Replacements in a minibinder against a Streptomyces endonuclease/exonuclease/phosphatase family protein

Target: MTEDPVGTIRIANLNAYKLRLEARGTTAWKDRVTAVREIDPDVLGLQEVVVDERTTEKREWDAAAAATIHAFAADCGLTSAVDVTPGYPYGTCMASNSDRSWYTALLWNSQSVGVVPGGYRPYGGPDFWHGFTTARFDLGIGEPALVASYHGHPINKDARRAEGWRIKSIYRTTGGAKPGLLDSRQVRSCPDLPRSRISAGRCLEV

Starting binder and initial template: DDDDDDLDDDGRGRRYIVILELPRGRVPPDLIILLYAYVDDDDDDDVPLSAIRAIADALDLRVRVYRFS

All structures and effects on binding described here were computed by prediction, and none was measured experimentally.

(1) The first mutant changed aspartate 1 to histidine, proline 23 to threonine, arginine 24 to leucine and phenylalanine 68 to tryptophan. Computed binding was essentially unchanged, and the template stayed. In a shifted pose, loop residue Leu24 kept the backbone hydrogen bond to target Gly7 but lost arginine's bond to target Leu139. Trp68 retained most of phenylalanine's packing, while His1 and Thr23 only grazed the target.

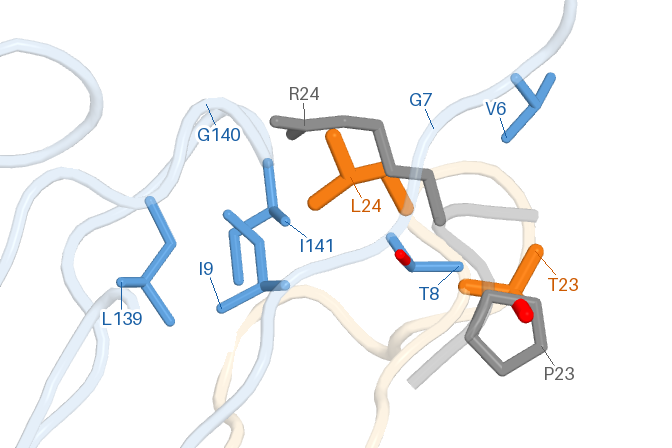
Arginine 24 to leucine and proline 23 to threonine near target Gly7, Thr8 and Ile9, with old side chains gray, new ones orange and target residues blue. Only one of the repeated predictions is pictured each time, with dashes for its possible hydrogen bonds; a bond that most other predictions lack is treated as absent in the text.

(2) Changing aspartate 30 to asparagine and leucine 59 to aspartate improved the modelled interface, giving a new template. Neither loop residue made substantial contact, so the cause was unclear. The pose shifted, however, and binder Leu31 gained packing against target Ala145, while binder Ala37 formed a backbone hydrogen bond with target Gly152.

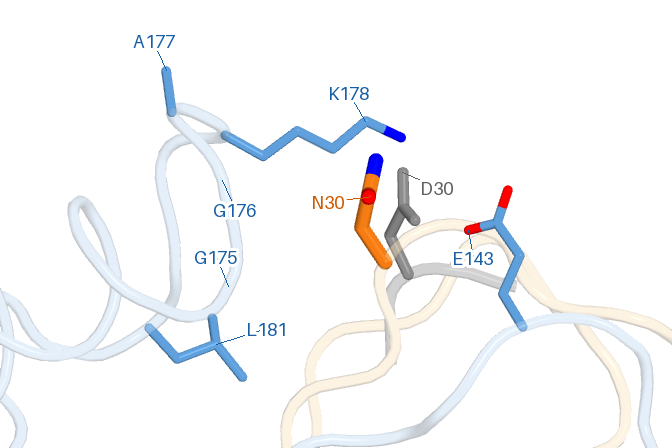
Aspartate 30 to asparagine, with target Glu143, Gly175 and Lys178.

(3) Together, valine 18 to leucine, glutamate 21 to lysine, leucine 31 to proline and alanine 54 to tyrosine were predicted to impair binding and were discarded. Leu18 and Pro31 preserved their backbone bonds, Lys21 gained a salt bridge to target Asp4, and Tyr54 found no stable partner. The shifted pose cost binder Ile19 and Tyr38 their packing, but the contacts did not clearly explain the decline.

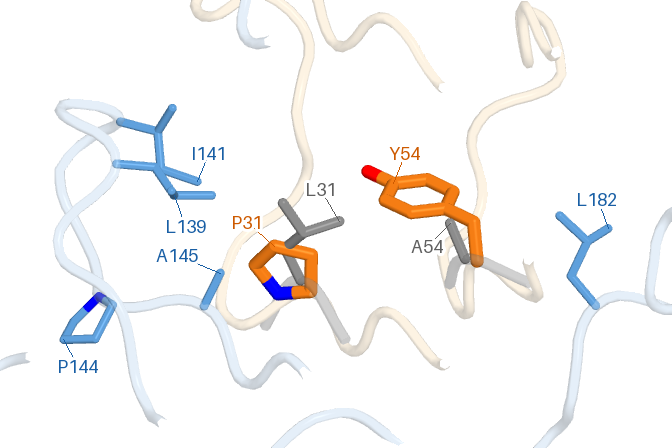
Leucine 31 to proline and alanine 54 to tyrosine, with target Ile141, Ala145 and Leu182.

(4) With glutamate 21 to leucine, alanine 37 to threonine, isoleucine 55 to histidine and arginine 64 to methionine, computed binding went up, and this mutant became the template. In the second strand, Thr37 kept alanine's backbone bonds and added hydrogen bonds to target Asn15 and Gln47, suggesting that a small hydroxyl-bearing residue suited this polar site. Leu21 packed against target Arg10 instead of Thr8, His55 stayed on target Leu181, and Met64 made little contact. No replacement could be credited alone.

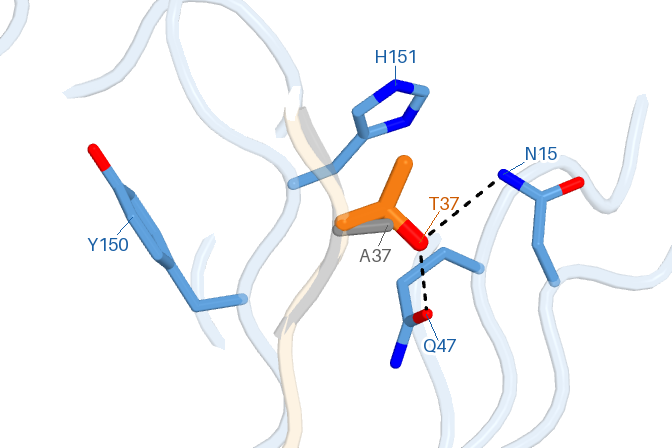
Alanine 37 to threonine, with target Asn15, Gln47, Tyr150 and His151.

(5) A mutant combining valine 18 to leucine, valine 27 to isoleucine, proline 48 to glutamine and histidine 55 to tyrosine was superior by the score and was adopted as the template. Leu18 reached target Ser189, Ile27 added target Leu139 to its contact with Ile141, and loop residue Gln48 hydrogen-bonded to target His151. In the third strand, Tyr55 exchanged target Leu181 for Tyr171 and Leu182. Fuller coverage of nonpolar surface plausibly contributed.

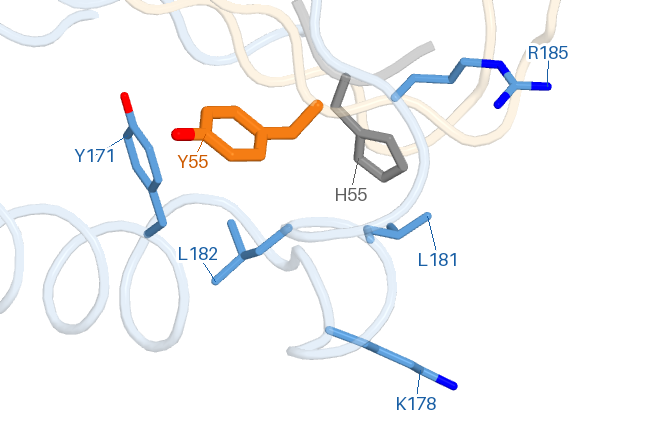
Histidine 55 to tyrosine, with target Tyr171, Leu181 and Leu182.

(6) Replacements of aspartate 5 to alanine and leucine 21 to glutamate left computed binding about level and were not retained. Ala5 removed a like-charge approach to target Asp52, and Glu21 formed a salt bridge with target Arg10. Lost packing by binder Leu22 and Ile27 may have offset these electrostatic gains.

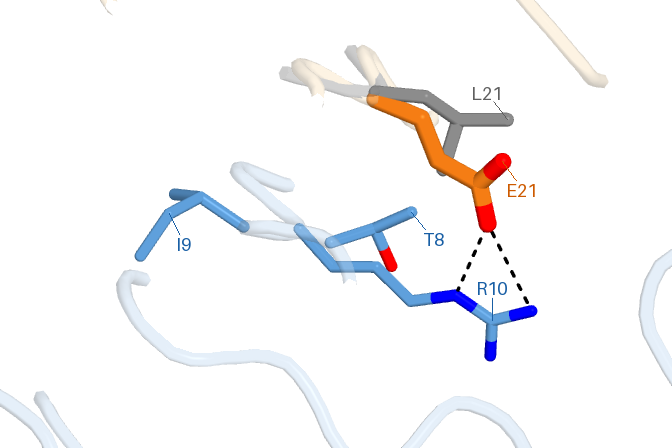
Leucine 21 to glutamate, with target Thr8, Ile9 and Arg10.

(7) The modelled interface deteriorated with arginine 24 to histidine, tyrosine 36 to asparagine, alanine 56 to aspartate and valine 63 to alanine, and the template was kept. His24 traded target Ile9 for Ile141, Ala63 traded target Val187 for Leu182 and Leu204, Asn36 preserved tyrosine's contacts, and Asp56 remained peripheral. The pose shifted and binder Arg15 lost its salt bridge to target Asp31, but no single cause emerged.

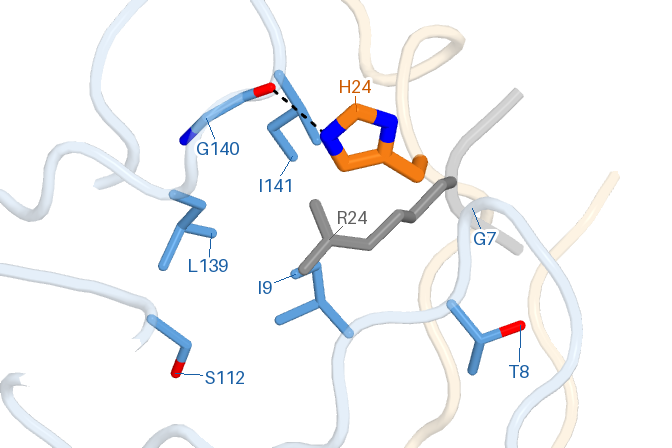
Arginine 24 to histidine, with target Gly7, Ile9 and Ile141.

(8) Aspartate 5 to glutamate, arginine 15 to isoleucine, leucine 22 to tyrosine and aspartate 59 to phenylalanine lowered computed binding sharply and were dropped. Ile15 and Phe59 could not form the template's salt bridges to target Asp31 and Arg185, respectively, and Glu5 had no stable contact. In the first strand, Tyr22 packed against target Ile11 but no longer Ile9, perhaps fitting this aliphatic patch less well than leucine.

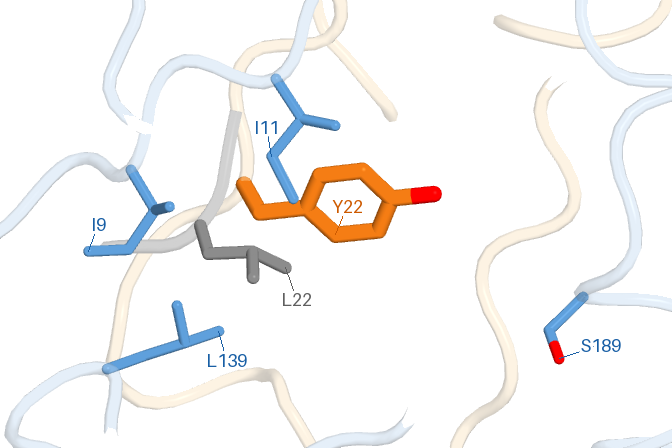
Leucine 22 to tyrosine, with target Ile9, Ile11 and Leu139.

(9) Combining leucine 18 to isoleucine, leucine 22 to glutamate, glycine 25 to phenylalanine and alanine 54 to leucine gave a far inferior score, so the template stood. Ile18 and Glu22 lost the backbone bonds to target Asn13 and Ile9, suggesting that the first strand had slipped from its pairing. A carboxylate was probably ill suited to the isoleucines that Leu22 had covered. Phe25 and Leu54 made only glancing contacts.

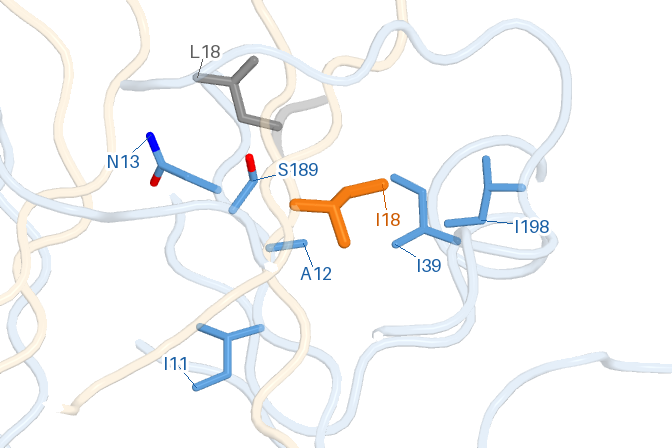
Leucine 18 to isoleucine, with target Asn13, Ile39, Ser189 and Ile198.

(10) Leucine 20 to tyrosine with leucine 35 to tryptophan was predicted to impair binding severely and was set aside. Tyr20 kept its backbone bond to target Ile11 and gained packing. In the second strand, Leu35 had nestled against target Ile11, Asn13, Gly45 and Val147 while pairing with Ala148 and Tyr150, whereas Trp35 held none of these firmly. The indole was probably too bulky, although its effect was not isolated.

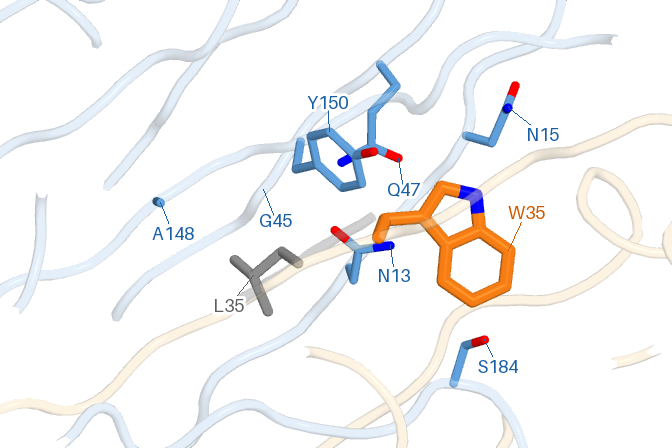
Leucine 35 to tryptophan, with target Asn13, Gly45, Ala148 and Tyr150.

(11) Computed binding went down with tyrosine 16 to arginine, leucine 31 to arginine, aspartate 59 to glycine and arginine 67 to proline, and none was kept. Arg16 gained a hydrogen bond to the target Pro191 backbone. That apparently did not compensate for Arg31 losing the packing on target Ala145, Gly59 losing the salt bridge to target Arg185, and Pro67 leaving target Ser196.

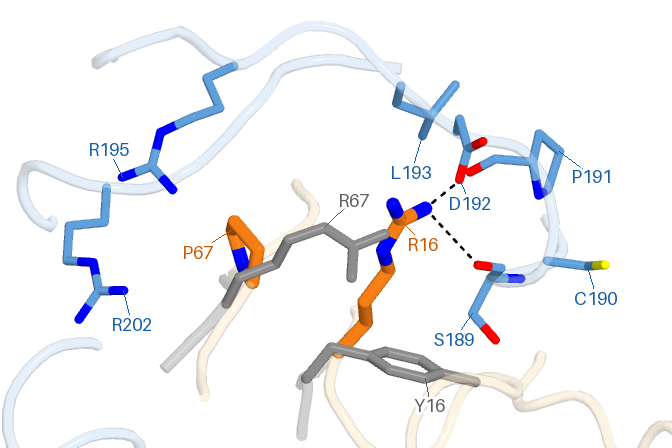
Tyrosine 16 to arginine and arginine 67 to proline, with target Ser189, Pro191, Arg195 and Arg202.

(12) The mutant carrying arginine 24 to glutamine, isoleucine 33 to serine, threonine 37 to valine and serine 69 to arginine was greatly inferior by the score and was rejected. It could not be placed reliably, so its contacts were unknown. Serine would lack the bulk with which Ile33 covered target Ile11 and Val147, and valine would lack Thr37's hydroxyl. Either might have weakened the second strand's hold.

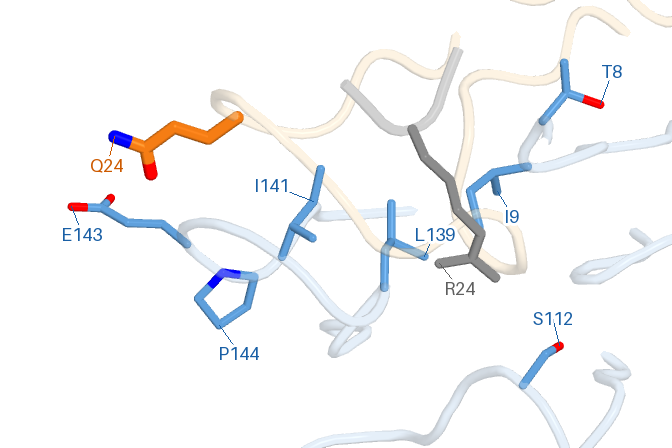
Arginine 24 to glutamine, superimposed on the template's pose, with target Thr8, Ile9 and Ile141.

(13) Isoleucine 32 to valine, valine 39 to isoleucine, valine 63 to phenylalanine and phenylalanine 68 to leucine made little difference to the modelled interface, and the template remained. Val32 still packed against target Leu146 and Tyr171, and Ile39 against Pro154, as suited conservative exchanges. Phe63 swapped packing on target Val187 for a backbone bond to Val206, while Leu68 only brushed the helix that phenylalanine had covered.

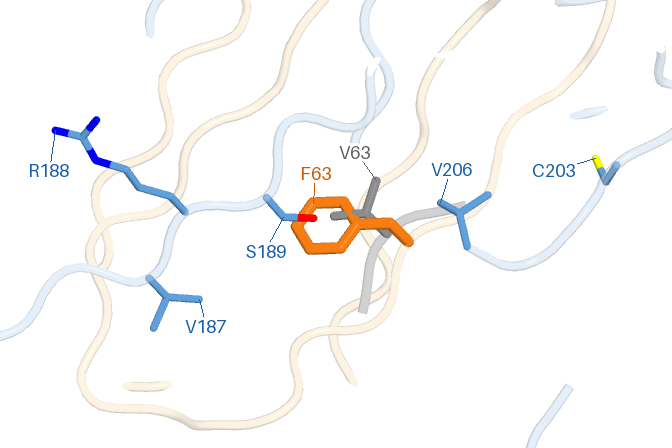
Valine 63 to phenylalanine, with target Val187 and Val206.

(14) After tyrosine 55 to aspartate, alanine 58 to glutamate, valine 65 to leucine and phenylalanine 68 to arginine, the modelled interface deteriorated, and the mutant was discarded. Asp55 lost the packing on target Tyr171 and Leu182, probably being too short and polar. Arg68 lost that on target Asp31, Arg32 and Ala35, Glu58 lost a backbone bond to target Arg185, and Leu65 had no lasting contact.

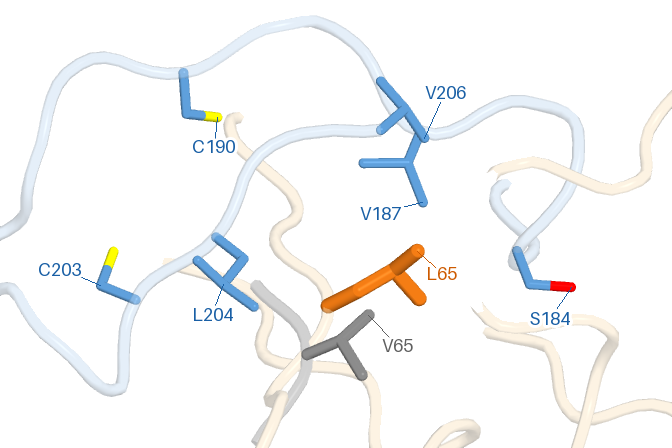
Valine 65 to leucine, with target Val187, Cys203 and Leu204.

(15) Tyrosine 16 to valine, glutamine 48 to leucine, aspartate 59 to tryptophan and arginine 62 to lysine drove computed binding far down and were not carried forward. Val16 stayed marginal. In a shifted pose, Leu48 lost the hydrogen bond to target His151, and Trp59 and Lys62 lost the salt bridges to target Arg185 and Glu205. These polar links may have helped position the binder.

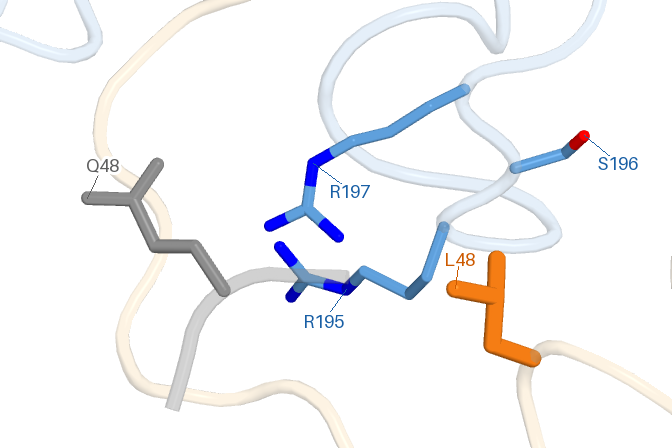
Glutamine 48 to leucine, with the template binder superimposed on the mutant's pose, near target Arg195, Ser196 and Arg197.

(16) With leucine 20 to alanine and tyrosine 36 to aspartate, the score was comparable and the template was retained. Ala20 kept the backbone bond to target Ile11, and Asp36 kept both the backbone bond to target Asn13 and the packing on Tyr150. These strand positions seemed to act largely through their main chain.

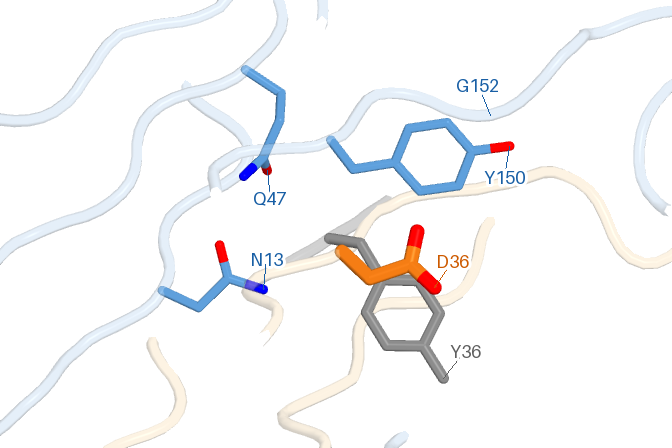
Tyrosine 36 to aspartate, with target Asn13, Gln47 and Tyr150.

(17) Arginine 14 to asparagine, leucine 22 to alanine, arginine 53 to leucine and tyrosine 66 to leucine caused a large deterioration of the modelled interface and were abandoned. Asn14 gained hydrogen bonds but lost the salt bridge to target Glu48. Leu53 and Leu66 lost hydrogen bonds to target Gln186 and Glu38, respectively. Ala22 kept its backbone pairing but seemed too small to cover target Ile9 and Ile11.

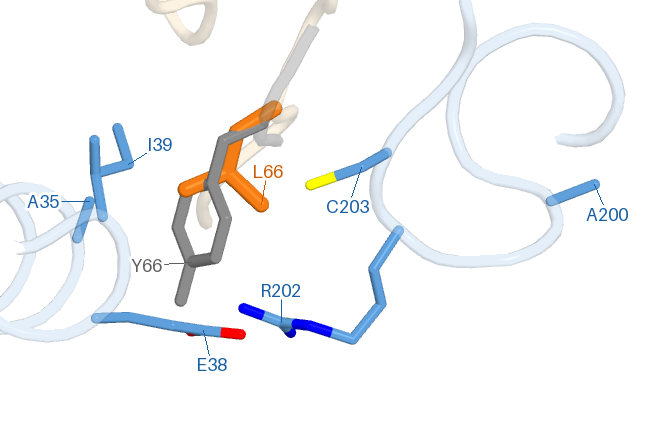
Tyrosine 66 to leucine, with target Ala35, Glu38 and Ile39.

(18) Aspartate 4 to serine, proline 23 to alanine, leucine 31 to phenylalanine and leucine 34 to asparagine were predicted to impair binding greatly and were not adopted. No dependable placement was obtained. Asp4 and Pro23 had been peripheral, whereas Leu31 and Leu34 had packed against target Ala145 and Phe132, making disruption in and beside the second strand a plausible cause.

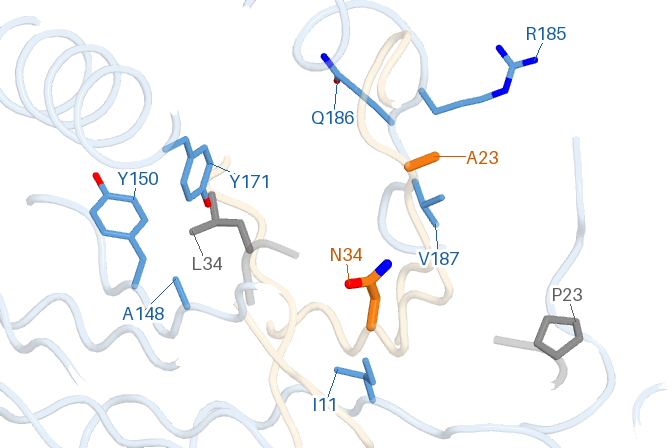
Leucine 34 to asparagine and proline 23 to alanine, superimposed on the template's pose, with target Ala148, Tyr150 and Tyr171.

The best design was mutant 5, which incorporated mutants 2 and 4. It was far superior to the start by the score, and its interface was confidently predicted.

Final binder: DDDDDDLDDDGRGRRYILILLLPRGRIPPNLIILLYTYVDDDDDDDVQLSAIRAYADADDLRVMVYRFS

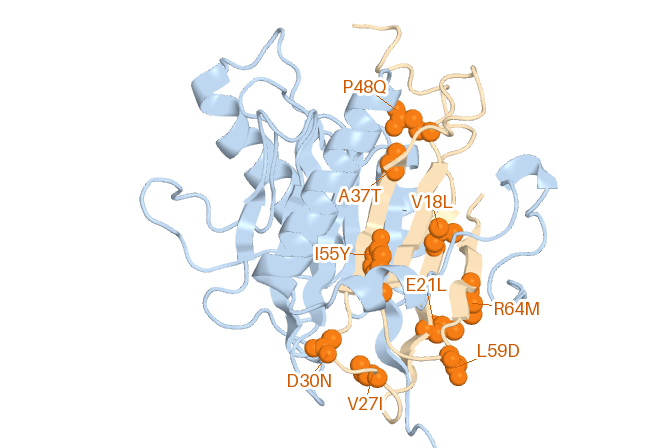
The final complex, with the target pale blue, the binder pale orange and side chains differing from the start as orange spheres.

The predictions favored two binder strands paired with the target's backbone, one along target Ile9 to Asn13 and the other along Leu146 to Gly152. Medium-sized aliphatic side chains at binder positions 17, 22, 27 and 31 to 35 covered nonpolar surface, supported by Tyr55 and Tyr66. The favored polar links, each given binder first, were Thr37 with Asn15 and Gln47, Gln48 with His151, Arg14 with Glu48, Asp59 with Arg185 and Arg62 with Glu205. Alanine at 20, glutamate at 21, aspartate at 36 and tryptophan or leucine at 68 were tolerated.

Because replacements came in groups, individual assignments remained inferences. The predictions argued against tyrosine, glutamate or alanine at 22, tryptophan at 35, small polar residues at 33, 34 or 55, and removal of the hydroxyl at 37 or the negative charge at 59.